# Design review: a nanobody against peptidyl-tRNA hydrolase

Target, peptidyl-tRNA hydrolase from *Methanococcus maripaludis*: MYEQAIVIRNDLKMGKGKMAAQACHASIQAFLHAQKISSSAVSGWMNEGQKKVVLKVNSEKELLEIFKNVNIEGLPCSLIRDAGRTQVEPGSLTAVGIGPEKEEKISKVTKDLKLL

Starting nanobody, numbered sequentially along the chain: EVQLVESGGGLVQPGGSLRLSCAASGRIDRIIYQAWYRQAPGKGRELVAGIYSDGYINYADSVKGRFTISRDNAKNTLYLQMNSLRPEDTAVYYCVAIIWDEDGSPGDAFDSIIYWGQGTLVTVSS

Structure prediction before any mutation:
């Protein structure tokens, strides 16, 4: 069984539309990375219906730790930051995409996270 | 685009040392994170050591105290000094850079992009 995990900064209190857009960025960039590394995992995931699990963390530190652990496991990943186009300063880190990959590999880095 | 070229791999006896180099070129002004990963035969890839753009460094527990990551900003080169090498350190070592793609996304976000080098083989054997 294959899945993609998307980890969202719940503490930022993003509006629903922004949160959905950030999740889409994370999903697509992780998918594009996976295509370059393992076409078989991507094909398996696509054939099984593209299962996604959306999870949350409550701080930038937690999000970065997930990103680090994903890299430790060698999994496809993405990191997303709010662009803040009209802001004076760059926006916050918002999301991490993980996979697609086998559920048991994803689980190693996500097992302690709660559903959004 | 970013190009990463590793060098310094080879055959070494247990207890020996090697120094790996990774020269980076292209759009390197937006680096978030640079790292060395390794992949032993039949195993997954694992982080060996990484350095963030703010200077924070992390090591895998298995190499802590034996390996040292460093960077020469003038040469845009990442290094891995490997001491007290063991047979379990045998792997292909990859240079990795994660950068911000600031050419924009339609959804008011900046995405990270991961670049991998082609790898350099380290064999620790008597």
């Amino acid at each position: 069984m294959y899945e993609q995990a998307i980890v969202i900064r719940n503490d930022l209190k993003m509006g629903k539309g922004k949160m959905a857009a950030q999740a889409c960025h994370a999903s697509i960039q992780a998918f594009l990375h996976a295509q370059k590394i393992s076409s078989s995992a991507v094909s398996g995931w696509m054939n099984e219906g593209q299962k996604k699990v959306v999870l949350k963390v409550n701080s930038e530190k937690e999000l970065l730790e997930i990103f680090k652990n994903v890299n430790i496991e060698g999994l496809p990943c993405s990191l997303i930051r709010d662009a803040g186009r009209t802001q004076v300063e760059p926006g916050s880190l918002t999301a991490v995409g993980i996979g697609p990959e086998k559920e048991e590999k994803i689980s190693k880095v996500t097992k302690d996270l709660k559903l959004l | 685009e970013v190009q990463l070229v590793e060098s310094g791999g080879g055959l070494v006896q247990p207890g020996g040392s090697l120094r790996l180099s990774c020269a980076a070129s292209g759009r390197i002004d937006r680096i978030i994170y640079q790292a060395w990963y390794r992949q032993a035969p039949g195993k997954g890839r694992e982080l060996v050591a990484g350095i963030y753009s703010d200077g924070y460094i992390n090591y895998a527990d298995s190499v802590k105290g034996r390996f040292t990551i460093s960077r020469d900003n003038a040469k845009n080169t990442l290094y891995l000094q490997m001491n007290s090498l063991r047979p379990e350190d045998t792997a292909v070592y990859y240079c990795v850079a994660i950068i911000w793609d600031e050419d924009g996304s339609p959804g008011d976000a900046f995405d990270s992009i991961i670049y991998w080098g082609q790898g350099t083989l380290v064999t620790v054997s008597s």

All structures and binding outcomes here are computed predictions, and experiments might show something different.

## Trial 1: F110L

Binder Phe110, in CDR3, lies against target Arg81 and Ala83 and shares a backbone hydrogen bond with that arginine. The F110L variant is a keeper, predicted to bind better, and becomes the template for further mutations. Leucine retains these contacts, and binder framework Arg45 now meets target Lys36. An aromatic ring seems unnecessary beside this target strand.

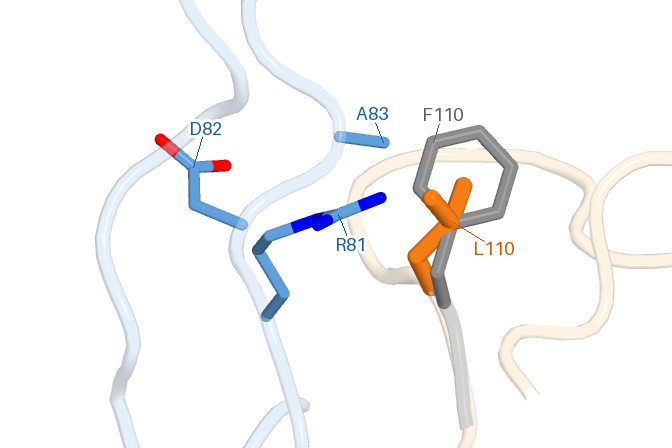
F110L beside target Arg81, Asp82 and Ala83, with the old side chain gray, the new one orange and target residues blue. Throughout, dashed lines are the polar contacts of just the one model drawn; some don't hold up in repeat predictions, and the text doesn't count them.

## Trial 2: I98S/A109T

In CDR3, Ile98 grazes target Phe67 and Asn71, while Ala109 rests on target His25. I98S/A109T likely leaves complex formation unaffected, so the template stands. The threonine hydroxyl adds a hydrogen bond to target Gln22, but the serine makes no lasting contact. A gain and a loss may cancel, or both may matter little.

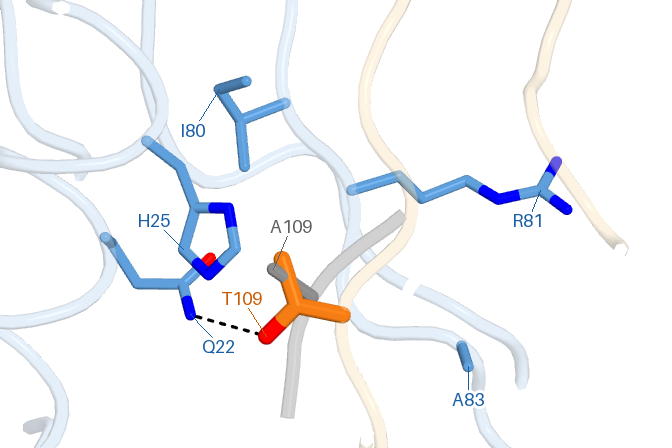
A109T with target Gln22, His25 and Ile80.

## Trial 3: D108K

CDR3 Asp108 hydrogen-bonds through its backbone to target Gln22 and Ala83. D108K is predicted to be a far worse binder and is discarded. No reliable bound arrangement emerges. Reversing the charge near target Lys18 could be unfavorable in this template, though no contacts confirm that.

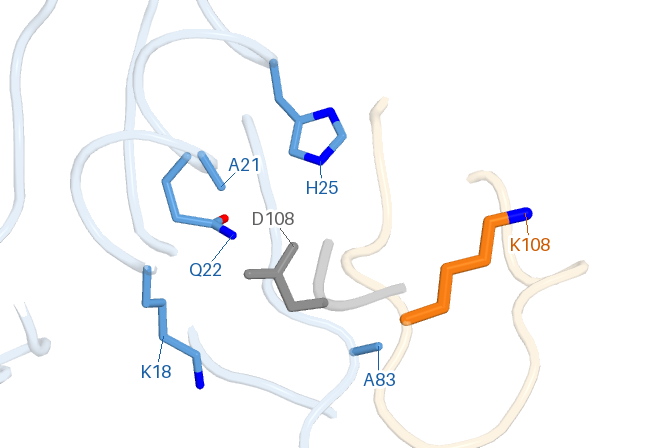
D108K with target Lys18, Gln22 and Ala83.

## Trial 4: N58F/W100M/D108S

CDR2 Asn58 touches target Ile72. In CDR3, Trp100 covers target Leu79, Ile80, Arg81 and Leu93, and Asp108 bonds to target Gln22 and Ala83. Predicted affinity declines steeply from the template, which stays. The variant cannot be placed with confidence. Losing tryptophan's broad surface may contribute, but the mutations cannot be separated.

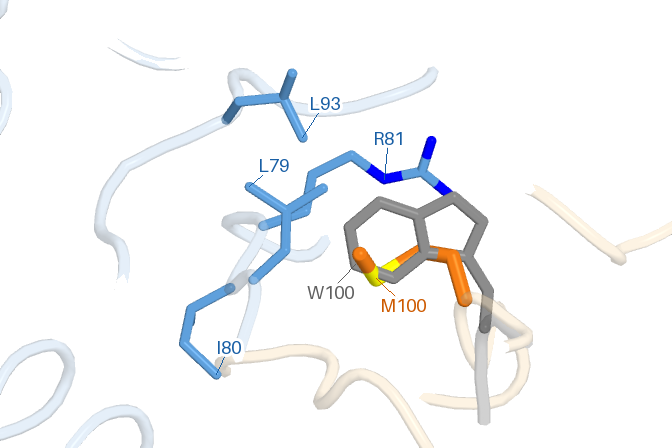
W100M with target Leu79, Ile80, Arg81 and Leu93.

## Trial 5: N58F/D108K/I113V

Binder Asn58 sits on target Ile72, binder Asp108 bonds to target Gln22 and Ala83, and CDR3 Ile113 brushes target Gln29. The variant is dropped, as it is expected to bind far worse. Its position on the target is uncertain. D108K alone has a similar effect, so little is learned about its companions.

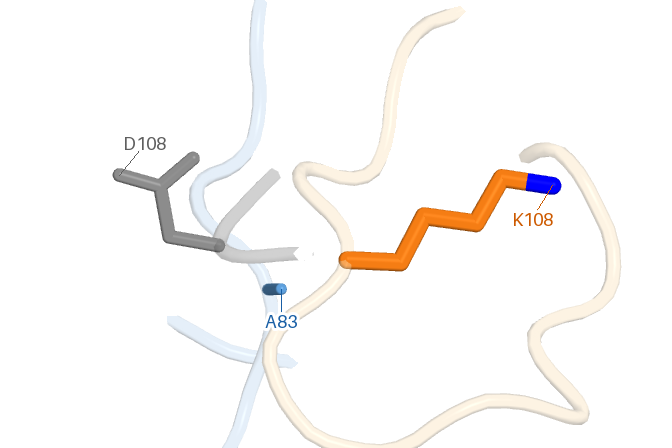
D108K near target Ala83, with the old binder laid onto the new pose.

## Trial 6: I98N/L110E/D111Q

In CDR3, Ile98 grazes target Phe67 and Asn71, and Leu110 lies on target Arg81 and Ala83. Neighboring Asp111 hydrogen-bonds to target His25 and Gln29 and touches target Ile80. I98N/L110E/D111Q probably disfavors complex formation, though the prediction is tentative, and the template stays.

The glutamate forms a salt bridge with target Arg81, while the glutamine keeps only its packing against target Gln29. The new ion pair may not repay the contacts lost next door.

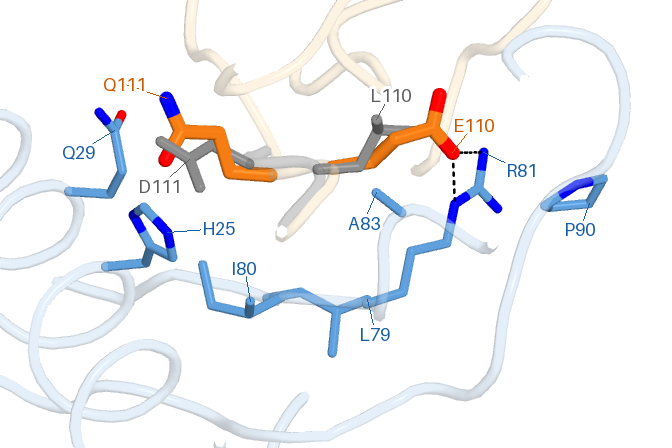
L110E/D111Q with target His25, Gln29, Ile80 and Arg81.

## Trial 7: D108K/I114H

Binder Asp108 bonds to target Gln22 and Ala83, and Ile114, late in CDR3, leans on target His33. D108K/I114H is modelled as a worse binder and is set aside. The new histidine hydrogen-bonds to target His33 and reaches target Cys77. However, the lysine lacks the bond to target Gln22, and binder Asp111 loses its bond to target Gln29. Given trial 3, D108K is the likelier liability.

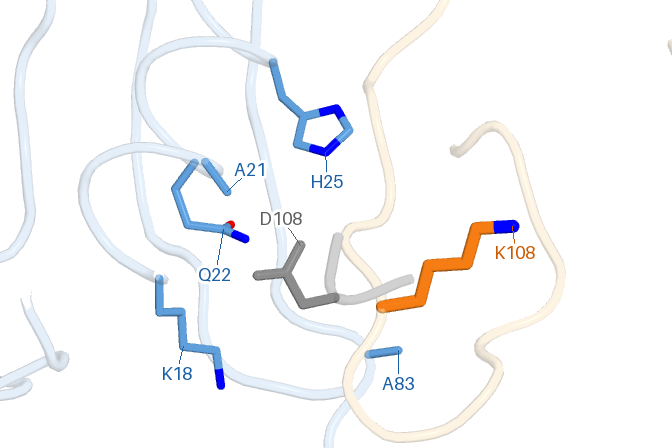
D108K with target Lys18, Gln22, His25 and Ala83.

## Trial 8: Y33N

CDR1 Tyr33 rests against Asn71 on a target helix. Computed affinity falls far below that of the template, so tyrosine stays. The variant finds no convincing pose. The large ring may help seat this template or support its loops, but its modest contact does not explain so large a loss.

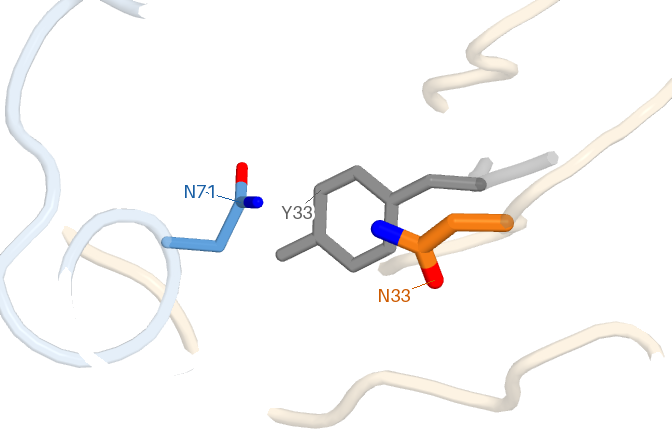
Y33N with target Asn71.

## Trial 9: S112M

CDR3 Ser112 pairs backbone to backbone with target Leu79, and its hydroxyl also bonds to that residue's main chain. The S112M variant is dropped, with far worse predicted binding. No dependable complex is modelled. Methionine lacks the hydroxyl and is probably too bulky where the chains run so close.

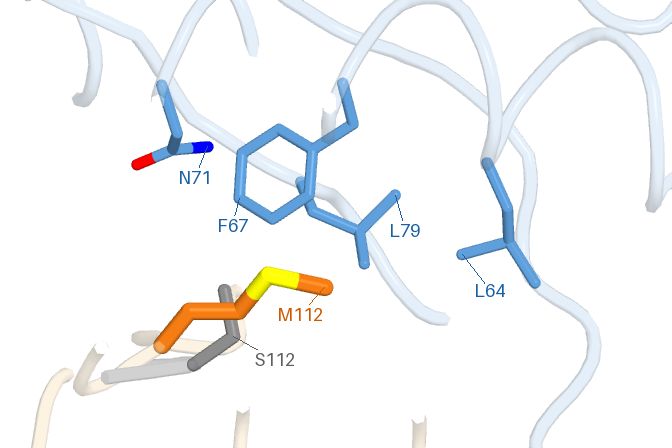
S112M near target Leu64, Phe67, Asn71 and Leu79, with the old binder laid onto the new pose.

## Trial 10: Y52F/D108P/A109T

CDR2 Tyr52 lies across target Phe67, Lys68 and Asn71, hydrogen-bonding to the last. Binder Asp108 bonds to target Gln22 and Ala83, and binder Ala109 touches target His25. Y52F/D108P/A109T is predicted to favor complex formation and becomes the template.

Phenylalanine preserves the ring packing without the hydrogen bond. Proline keeps the backbone bond to target Ala83, and threonine takes over bonding to target Gln22. Proline may also stiffen the loop usefully, but no mutation is isolated, and A109T brings no net gain alongside I98S in trial 2.

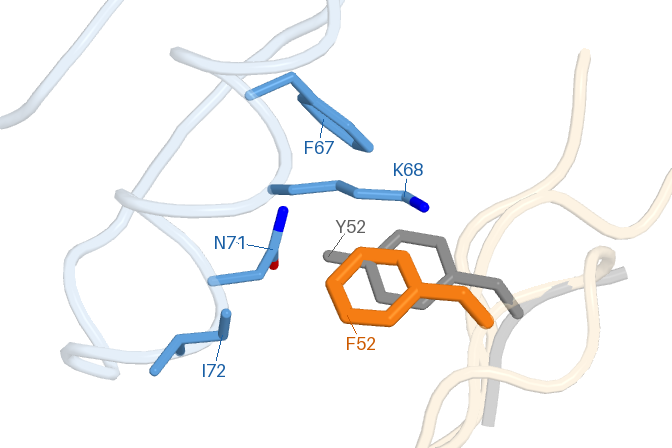
Y52F with target Phe67, Lys68, Asn71 and Ile72.

## Trial 11: I98Q/I114H

In this template, binder Ile98 and Ile114 both touch target His33. I98Q/I114H is predicted to be a much poorer binder and is not kept. There is no trustworthy pose to inspect. Making both side chains polar may disturb local packing in this version of CDR3.

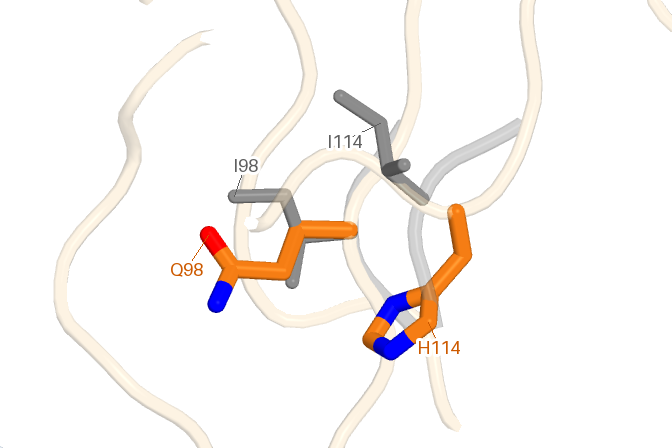
I98Q/I114H with the old binder laid onto the new pose and no target residue close enough to draw.

## Trial 12: P108K/D111V

Binder Pro108 holds the backbone bond to target Ala83. Binder Asp111 sits against target His25, Gln29 and Ile80, hydrogen-bonding to the histidine and glutamine. Predicted affinity improves, and this variant becomes the template.

Valine occupies the same site without those hydrogen bonds, plausibly because a nonpolar group costs less to bury there than a carboxylate. Lysine retains the backbone bond. Its acceptance here, unlike in trial 3, suggests that the surrounding sequence decides what position 108 tolerates.

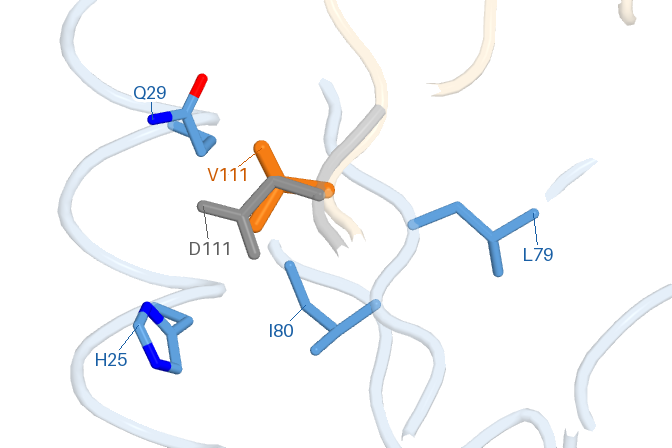
D111V with target His25, Gln29, Leu79 and Ile80.

## Trial 13: N58F/I114H

Binder Asn58 contacts target Ile72, and binder Ile114 contacts target His33. The N58F/I114H variant is expected to bind worse and is dropped. Both replacements keep their partners, and the histidine adds a hydrogen bond. Elsewhere, binder Phe52 leaves target Ile72, and binder Arg45 loses its bond to the backbone of target Lys36. A bulkier residue 58 may shift how the nanobody sits.

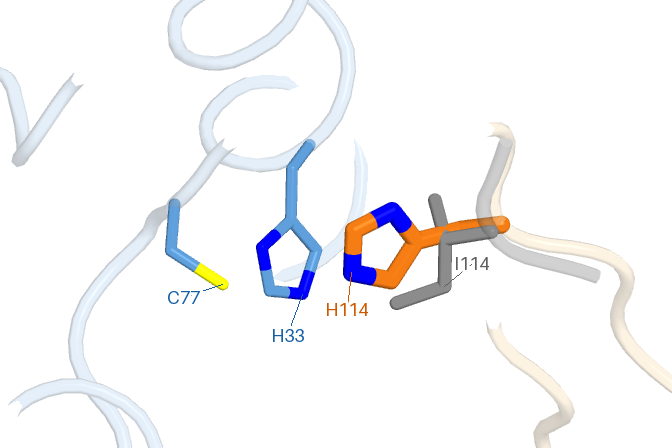
I114H with target His33 and Cys77.

## Trial 14: N58W/G107I

Binder Asn58 meets target Ile72, while CDR3 Gly107 skims target Ala83 and Arg85. N58W/G107I is predicted to disfavor complex formation strongly, leaving the template in place. Tryptophan stays on target Ile72 and isoleucine packs against target Arg85, but framework Tyr37 and Arg45 lose contacts around target Lys36 and Ile37. Added bulk or lost glycine flexibility could be tilting the binder.

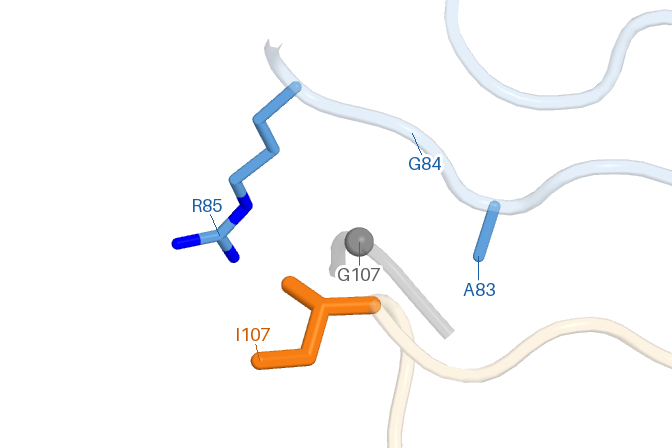
G107I with target Ala83, Gly84 and Arg85.

## Trial 15: N58K/K108P/I113V

Binder Asn58 touches target Ile72, binder Lys108 bonds to target Ala83, and binder Ile113 grazes target Gln29. The combination is modelled as a far worse binder and is discarded. Each replacement keeps its predecessor's contact. Binder Phe52 loses target Ile72, yet binder Glu102 gains a salt bridge to target Arg81. The contacts do not explain the size of the decline.

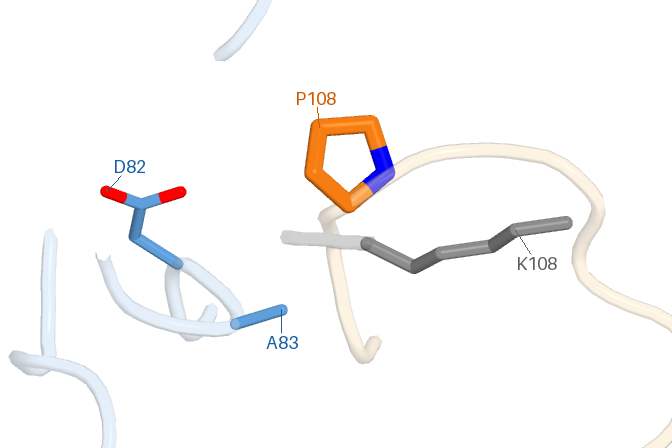
K108P with target Asp82 and Ala83.

## Trial 16: P106Q/T109H/V111E

In CDR3, Pro106 brushes target Arg85, Thr109 bonds to target Gln22, and Val111 nestles among target His25, Gln29 and Ile80. Expected affinity drops sharply from the template, which is retained.

The glutamine has no stable partner, the histidine preserves threonine's contacts, and the glutamate hydrogen-bonds to target His25 and Gln29. As in trial 12, those bonds may not cover the cost of burying a charge, although the other mutations could share the blame.

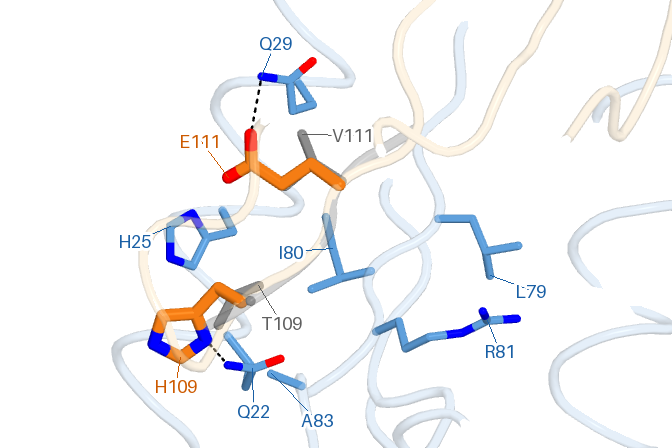
T109H/V111E with target Gln22, His25, Gln29 and Ile80.

## Trial 17: I99A/I114H

CDR3 Ile99 has no consistent contact with the target, while binder Ile114 rests on target His33. The I99A/I114H variant is predicted to bind slightly better and is kept as the template. The new histidine hydrogen-bonds to target His33 and touches target Cys77, and the alanine stays out of contact. Since I114H also appears in poorer variants, either its companions there mask a benefit or Ala99 helps the loop accommodate it.

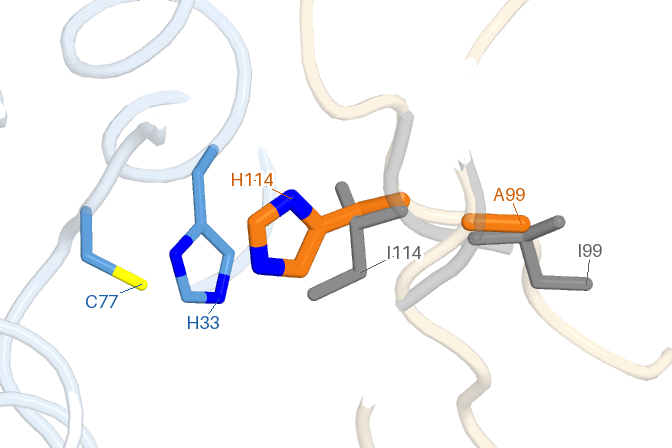
I99A/I114H with target His33 and Cys77.

## Trial 18: Y33N/W100M/L110D

Binder Tyr33 touches target Asn71, binder Trp100 spans target Leu79 to Arg81 and Leu93, and binder Leu110 lies on target Arg81 and Ala83. Y33N/W100M/L110D likely leaves complex formation about the same, and the template stands.

Packing thins at each site, and the bonds to target Gln22 and Ala83 disappear, while framework Tyr37 gains one to target His33. The contacts do not explain this tolerance, especially after trial 8. This template may depend less on those aromatic rings.

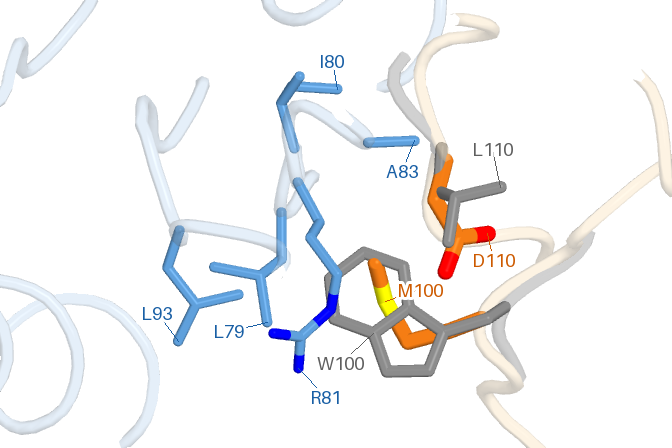
W100M/L110D with target Leu79, Arg81, Ala83 and Leu93.

## Trial 19: Y56D/I98Q/I113V

CDR2 Tyr56 lies on target Ile72, binder Ile98 meets target Phe67, and binder Ile113 skims target Gln29. Y56D/I98Q/I113V is predicted to be a better binder and becomes the template.

The aspartate forms a salt bridge with target Lys68, while the glutamine and valine keep the existing contacts. Charge pairing is a plausible reason, though it is not isolated. Binder Gln98 and His114 now coexist, so their penalty in trial 11 appears to depend on context.

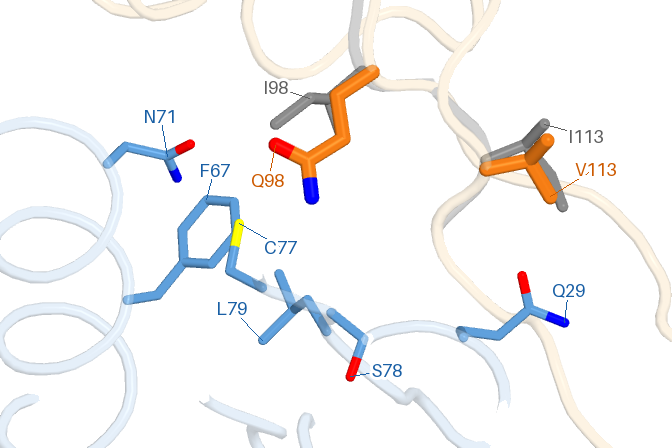
I98Q/I113V with target Gln29, Phe67 and Asn71.

## Y52F/Y56D/I98Q/I99A/D108K/A109T/F110L/D111V/I113V/I114H

The best design comes from trial 19 and is predicted to bind far better than the start: EVQLVESGGGLVQPGGSLRLSCAASGRIDRIIYQAWYRQAPGKGRELVAGIFSDGDINYADSVKGRFTISRDNAKNTLYLQMNSLRPEDTAVYYCVAQAWDEDGSPGKTLVSVHYWGQGTLVTVSS

Its interface is modelled with confidence. CDR3 follows the target strand from Leu79 to Arg81, CDR1 and CDR2 meet the helix bearing target Lys68, and the framework rests near target Lys36 and Ile37.

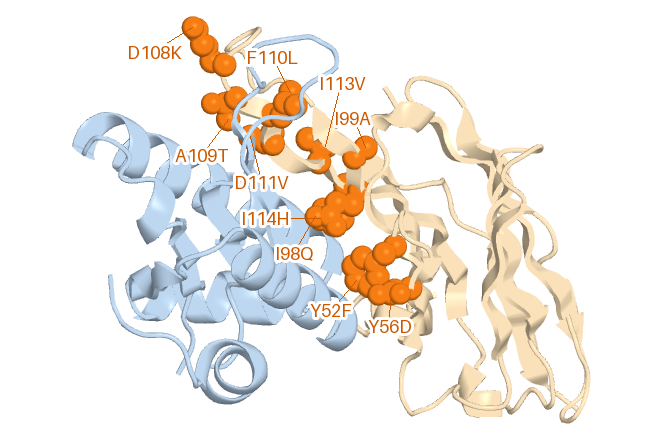
The final complex, with the target pale blue, the binder pale orange and side chains that differ from the start as orange spheres.

## What the target wants from a binder

The predictions favor a CDR3 whose backbone at positions 108, 110 and 112 bonds to target Ala83, Arg81 and Leu79. Along it, they support a small serine at 112, leucine over phenylalanine at 110 and, from combined mutations, threonine at 109 and a compact nonpolar residue at 111. Binder Trp100 covers the same target strand and binder Tyr33 meets target Asn71, although a late template tolerates losing both. Binder His114 suits target His33 in some backgrounds.

In CDR2, the favored design has an aromatic ring at 52, with Asp54 and Asp56 pairing with target Lys68. Asparagine is the safer choice at 58, since every variant replacing it fares worse, though always with other mutations present.

The predictions argue against bulk at 112 and, less firmly, against a buried acid at 111 or large residues at 58 and 107. An added hydrogen bond or salt bridge does not assure a predicted gain, and choices at 33, 98, 108 and 114 need reassessing whenever the template changes.